User: Which surface of the bacterial DUF427 domain-containing protein does this 76-residue minibinder cover?

Target: MSAISIAPNPSRVRVTLGGIVLAESDAALRLVEGRSSPVLYIPRADVRWELFTRTATRTHCPHKGDASYYAVTVDGTLRPDVVWSYEDPKAEVAAIKDHLAFYPSRVDAIEEVARG

Starting binder: MSEEEIRALFMRSAEEILRRRGRPDVFAYYGSEEGKLADYLSIALRVEDLSTPEAVRRLAEQAADIYAAYYKEDPQ

Folding the sequences together gives this model.
């Protein structure tokens, strides 16, 4: 059995790229798998979804299911595969359905800030 | 420019840029017809104006920058 935990993130999460706030949420989930660093999953409703375009990249996790990947266009620059999402996750991680996880290296910042 | 001409120019430009930068490995990894550079262009064709050769070459330079950075994250 995998050691995956999912809990509400206690801080507000803000994601920025090219001077634009791509996502900002008080409802992010914090996913920890084994001893890995936590991954923040942000509800799609809190993301500027109109800026995102699905790419051809797909991956499979035996514990979470199939991930879809999205590009974002900001400041006249297309950034591919900056986020992934499990749109039909396995039951163990059903809570992350339609949440987005950003690669920290592919955006300008993923910040945890005080709740407003 | 036709879409076929755009694709050919983009791929030639990305290859030349990466070779000149001493990074032919990045093109070898991502430059197939079914690879990430081709996918990048397919996305760009939906969202950007690529009607001039200059726009296509600029896109290729952007893609080269992006995928050189991604290369160090991907397994080789």

Reply: Its third and fourth helices cover a target strand carrying Leu78 and Pro80, along with loop residues including Thr53, Thr55, Ala56, Asp81, Ser105 and Arg106. Every structure and binding outcome here is computed rather than measured.

User: The starting design is the first baseline. What does p.Tyr40Arg do in helix 3?

Reply: It is predicted to destabilize the complex severely. Tyr40 rests against target Leu78 and Pro80 and hydrogen-bonds to the Leu78 backbone. With arginine, the binder cannot be placed reliably, so its new contacts are unknown.

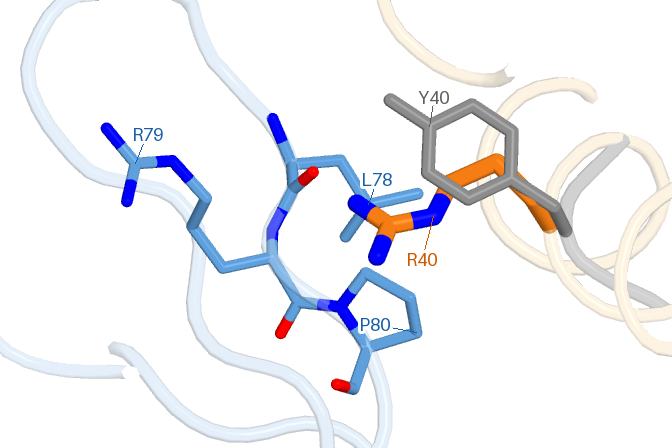
The p.Tyr40Arg variant is laid onto the earlier pose, with the old side chain gray, the new one orange, and target Leu78, Arg79 and Pro80 blue. Dashes in these pictures mark polar contacts in a single prediction; the text follows the consensus of the predictions, so the two can differ.

User: And p.Ile66Leu, in helix 4?

Reply: Predicted binding is about the same. The side chain trades target Pro80 for neighbouring Arg79, and the baseline keeps isoleucine.

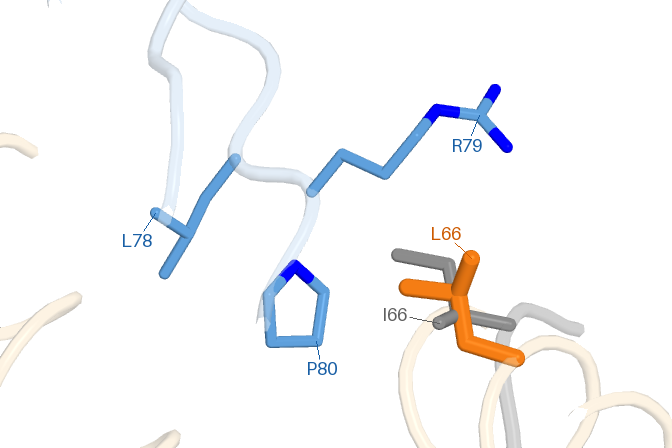
The p.Ile66Leu swap appears beside target Leu78, Arg79 and Pro80.

User: What about p.Ile43Leu, in helix 3?

Reply: The modelled interface improves, making this the baseline. Leucine keeps target Thr55 and Leu78 but gives up Thr53. Elsewhere, binder Asp74 gains a salt bridge to target Arg106, which may contribute, since the local packing shows no obvious advantage.

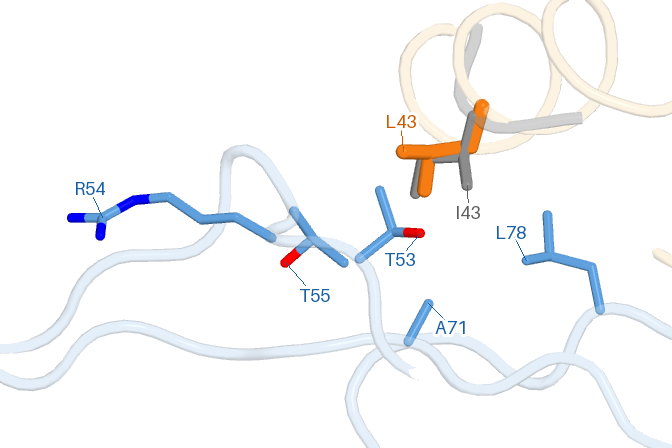
Target Thr53, Thr55 and Leu78 are drawn around p.Ile43Leu.

User: How does p.Tyr70Val fare in helix 4?

Reply: It underperforms badly in silico. Tyr70 lies against target Pro80 and Arg106 and hydrogen-bonds to the Pro80 backbone. Valine is much shorter and has no hydroxyl, which may matter, though the variant yields no trustworthy pose to inspect.

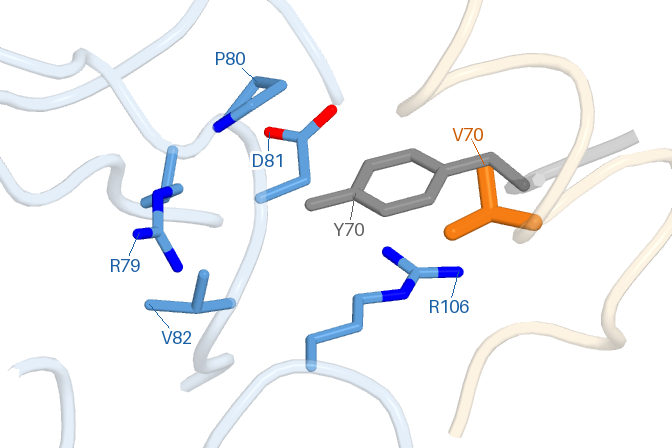
The p.Tyr70Val swap is shown with target Pro80, Asp81 and Arg106.

User: What happens with p.Glu48Phe, in a binder loop?

Reply: This swap is predicted to boost binding and is carried forward. Glutamate only grazes target Gly76, whereas phenylalanine settles against Gly76 and Leu78. Covering that patch with a nonpolar ring plausibly outweighs the accompanying losses: binder Leu43 leaves target Leu78, and binder Asp74 loses its salt bridge.

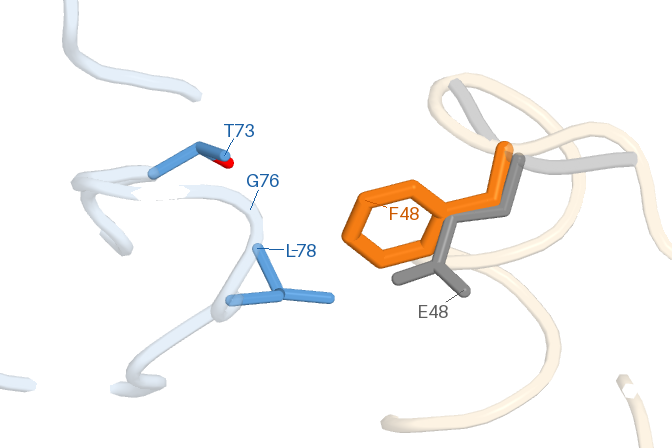
Target Thr73, Gly76 and Leu78 accompany p.Glu48Phe.

User: And the paired loop swaps p.Phe48Ile/p.Asp74Tyr?

Reply: The modelled interface deteriorates sharply. Ile48 merely brushes target Gly76 and Leu78, while binder position 74 exchanges a faint contact with target Arg106 for one with Tyr103. Losing the ring's packing is a plausible cause, but this round cannot separate the swaps.

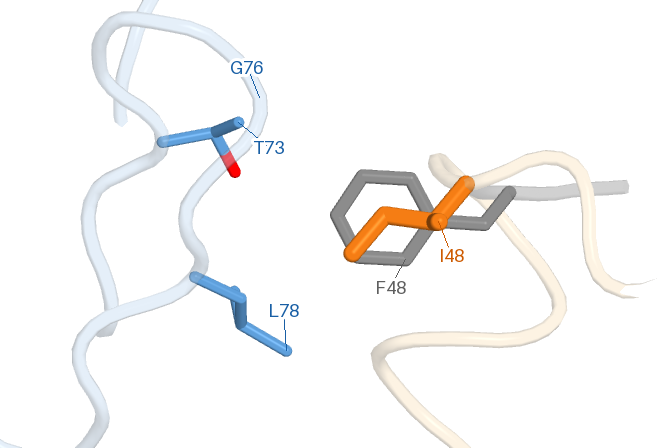
The p.Phe48Ile swap appears with target Thr73, Gly76 and Leu78.

User: What does p.Tyr40Asp do?

Reply: It is predicted to diminish binding greatly. Aspartate still meets target Pro80 but loses both the packing and the hydrogen bond at Leu78. Binder Lys36 also loses a hydrogen bond to target Thr57. A short, charged group probably suits this nonpolar patch poorly.

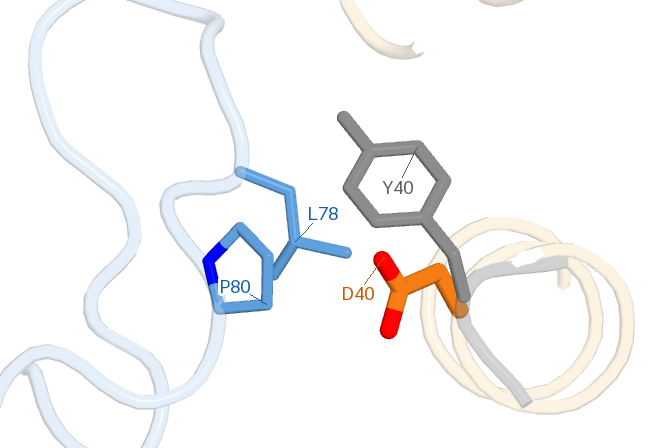
Target Leu78 and Pro80 are shown beside p.Tyr40Asp.

User: How about p.Ile66Val?

Reply: That one underperforms in silico. Valine retains contact with target Pro80, and binder Gln76 even gains one with target Trp84, so the contacts leave the decline unexplained. The smaller side chain may fit less snugly.

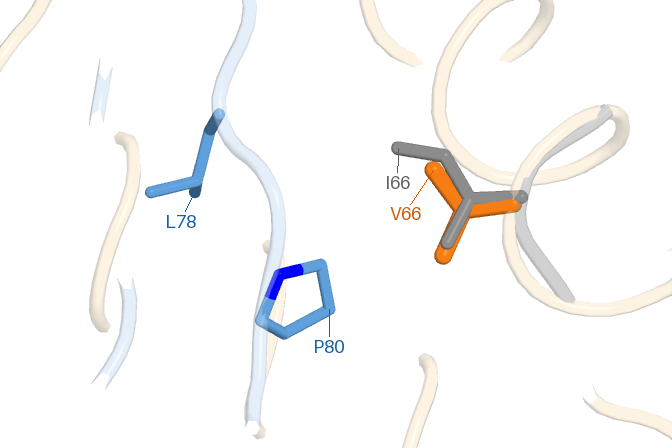
The p.Ile66Val swap is drawn with target Leu78 and Pro80.

User: And p.Tyr70Leu?

Reply: Leucine is predicted to destabilize the complex strongly. It reaches target Arg106 but neither lies against Pro80 nor bonds to its backbone. Together with the valine result, this suggests that hydrophobicity alone is insufficient here.

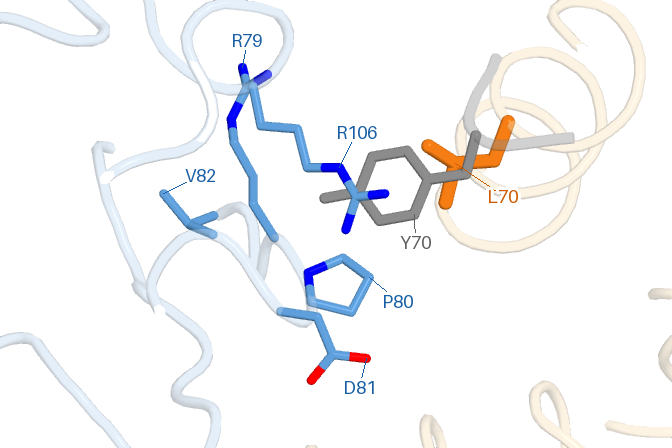
Target Pro80, Val82 and Arg106 are drawn around p.Tyr70Leu.

User: What does p.Ile66Leu do on the current baseline?

Reply: This time the modelled interface deteriorates greatly. Leucine again shifts from target Pro80 to Arg79, so that contact cannot explain the difference. The binder now carries Leu43 and Phe48, suggesting that tolerance for a swap depends on the surrounding design.

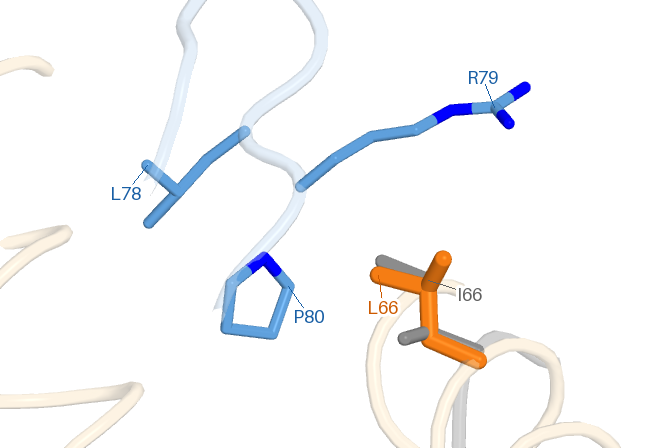
The p.Ile66Leu swap is shown near target Leu78, Arg79 and Pro80.

User: What about p.Pro75Tyr, in the binder's terminal loop?

Reply: The modelled interface holds steady. Neither residue makes lasting contact with the target. Binder Asp74 regains its salt bridge to target Arg106 without evident benefit, which cautions against crediting that bridge for the earlier gain. Proline stays.

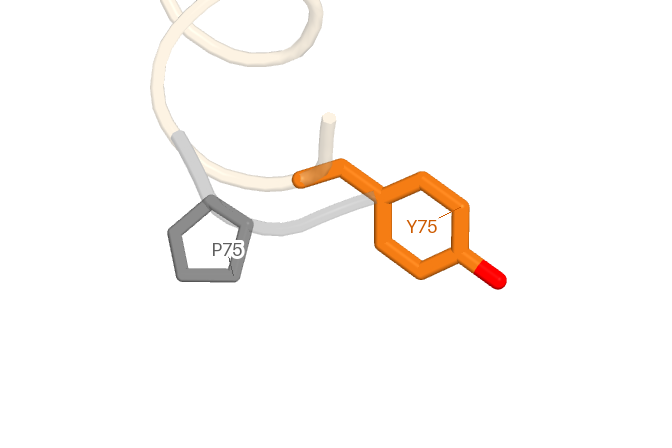
The p.Pro75Tyr swap has no target residue close enough to draw.

User: And p.Val26Ile, in helix 2?

Reply: It performs much like the baseline in silico and is not kept. Neither side chain engages the target consistently. Binder Glu73 adds packing against target Ser105 and Arg106, to no apparent advantage.

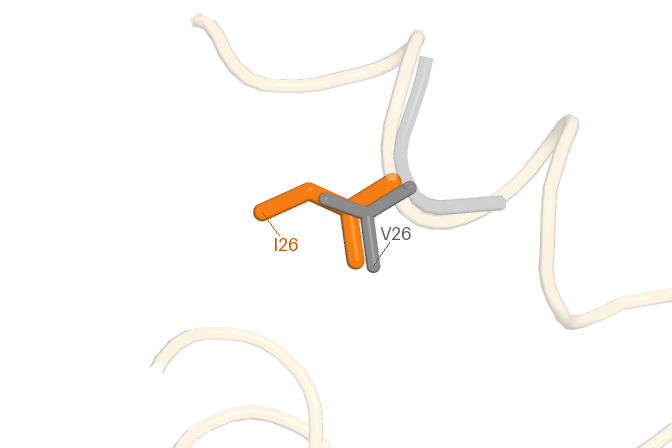
The p.Val26Ile swap is shown with no target residue in drawing range.

User: How does p.Glu73Asp fare in helix 4?

Reply: Predicted binding is essentially unchanged. The shorter acid preserves the hydrogen bond to target Ser105 and the salt bridge to Arg106, so either length seems workable. Binder Lys36 meanwhile gains packing against target Thr57 and loses its bridge to Asp81. The baseline keeps glutamate.

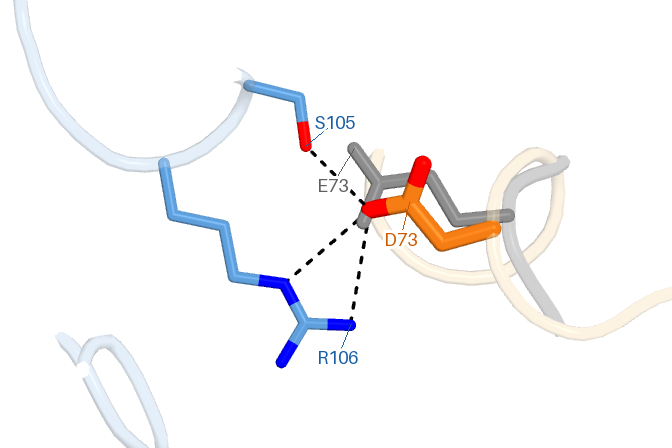
Target Ser105 and Arg106 appear beside p.Glu73Asp.

User: What happens with p.Tyr40Met?

Reply: It is predicted to diminish binding. Methionine still covers target Leu78 and Pro80 but lacks the backbone hydrogen bond. The decline is milder than with arginine or aspartate, suggesting that tyrosine's nonpolar bulk and its hydroxyl both contribute.

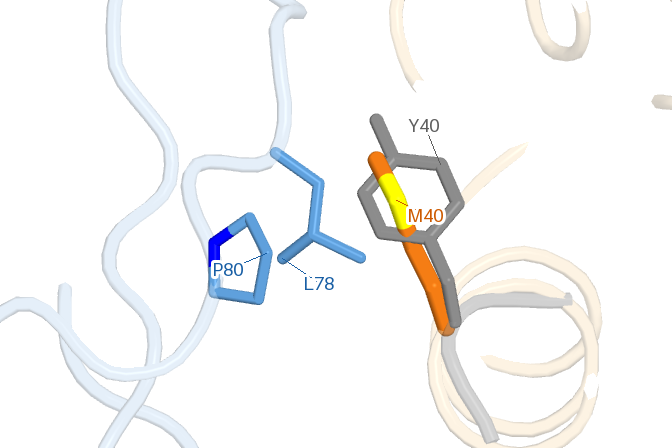
The p.Tyr40Met swap appears with target Leu78 and Pro80.

User: And p.Tyr70Asp?

Reply: The variant underperforms in silico. Aspartate gives up tyrosine's hold on target Pro80 and Arg106 and finds no stable replacement. Binder Arg46 gains a hydrogen bond to the backbone of target Arg54, which might explain why the loss is smaller than with valine or leucine.

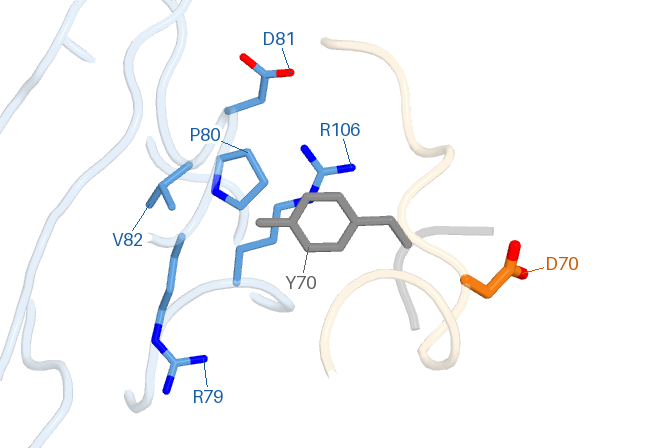
Target Pro80, Asp81 and Arg106 are shown around p.Tyr70Asp.

User: What does p.Lys36Pro do in helix 3?

Reply: Proline is predicted to destabilize the complex. The baseline lysine hydrogen-bonds to target Thr57 and pairs with Asp81, whereas proline sustains no target contact. Losing the charged amine is a likely cause, and proline may also disturb the helix.

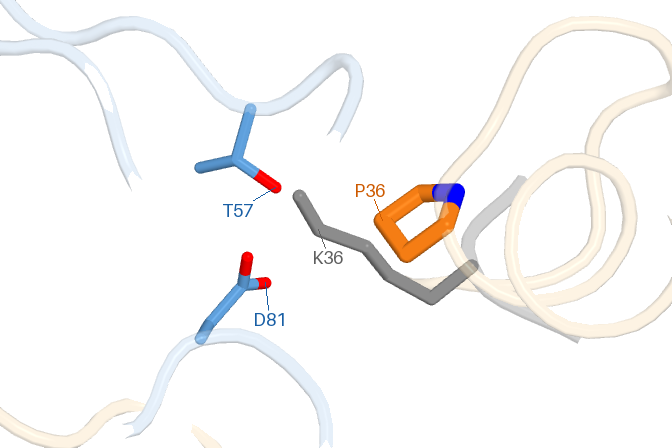
The p.Lys36Pro swap is drawn with target Thr57 and Asp81.

User: How about p.Leu43Ile/p.Val47Asp, both in helix 3?

Reply: The pair is predicted to stabilize the complex and enters the baseline. Leu43 rests only on target Thr55, while the restored isoleucine spans Thr53, Thr55 and Leu78. Binder Val47 skims target Thr73, and Asp47 has no persistent partner. Binder Asp39 gains packing and a backbone hydrogen bond at target Ala56, while binder Lys36 trades its hydrogen bond to target Thr57 for packing. Broader coverage may help, but neither swap can take the credit alone, especially as leucine outperforms isoleucine in silico in an earlier round.

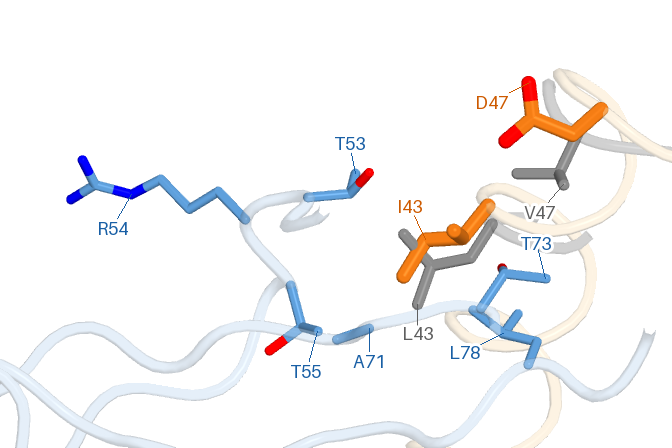
The p.Leu43Ile/p.Val47Asp swaps appear with target Thr53, Thr55, Thr73 and Leu78.

User: Which design comes out best overall?

Reply: The baseline from that round: MSEEEIRALFMRSAEEILRRRGRPDVFAYYGSEEGKLADYLSIALRDFDLSTPEAVRRLAEQAADIYAAYYKEDPQ

It differs from the start only by p.Val47Asp/p.Glu48Phe, since position 43 returns to isoleucine. It far outperforms the starting binder in silico, and its interface is predicted with confidence.

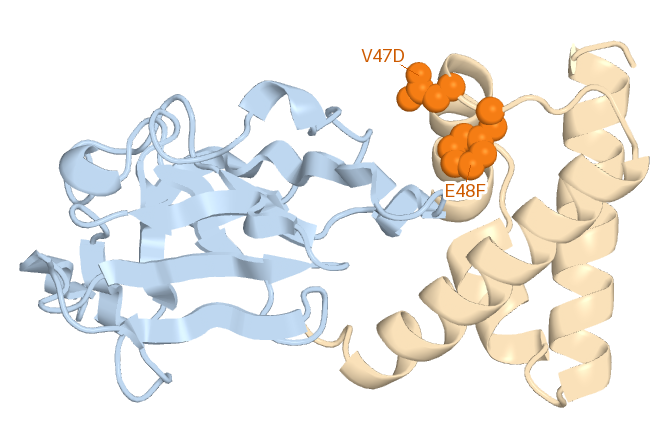
The whole final complex shows the target in pale blue, the binder in pale orange, and side chains differing from the start as orange spheres.

User: What does this target want from a binder?

Reply: The predictions favor aromatic side chains along the target stretch from Gly76 to Pro80. Binder Tyr40 and Tyr70 combine packing with hydrogen bonds to the target backbone, and every replacement tried at either position underperforms in silico. Binder Phe48 extends the coverage over target Thr73, Gly76 and Leu78.

Beside those rings, the best model has binder Ile66 and Tyr67 against target Pro80, although Tyr67 is never varied. Binder position 43 supplies a branched hydrophobic side chain near target Thr55, with the choice of isoleucine or leucine apparently depending on context. At the polar edges, the predictions favor binder Lys36 opposite target Asp81 and accept either acid at binder position 73 opposite target Ser105 and Arg106.

They argue against charged or aliphatic replacements for binder Tyr40 and Tyr70, against proline at position 36, and against assuming that valine or leucine can stand in for Ile66.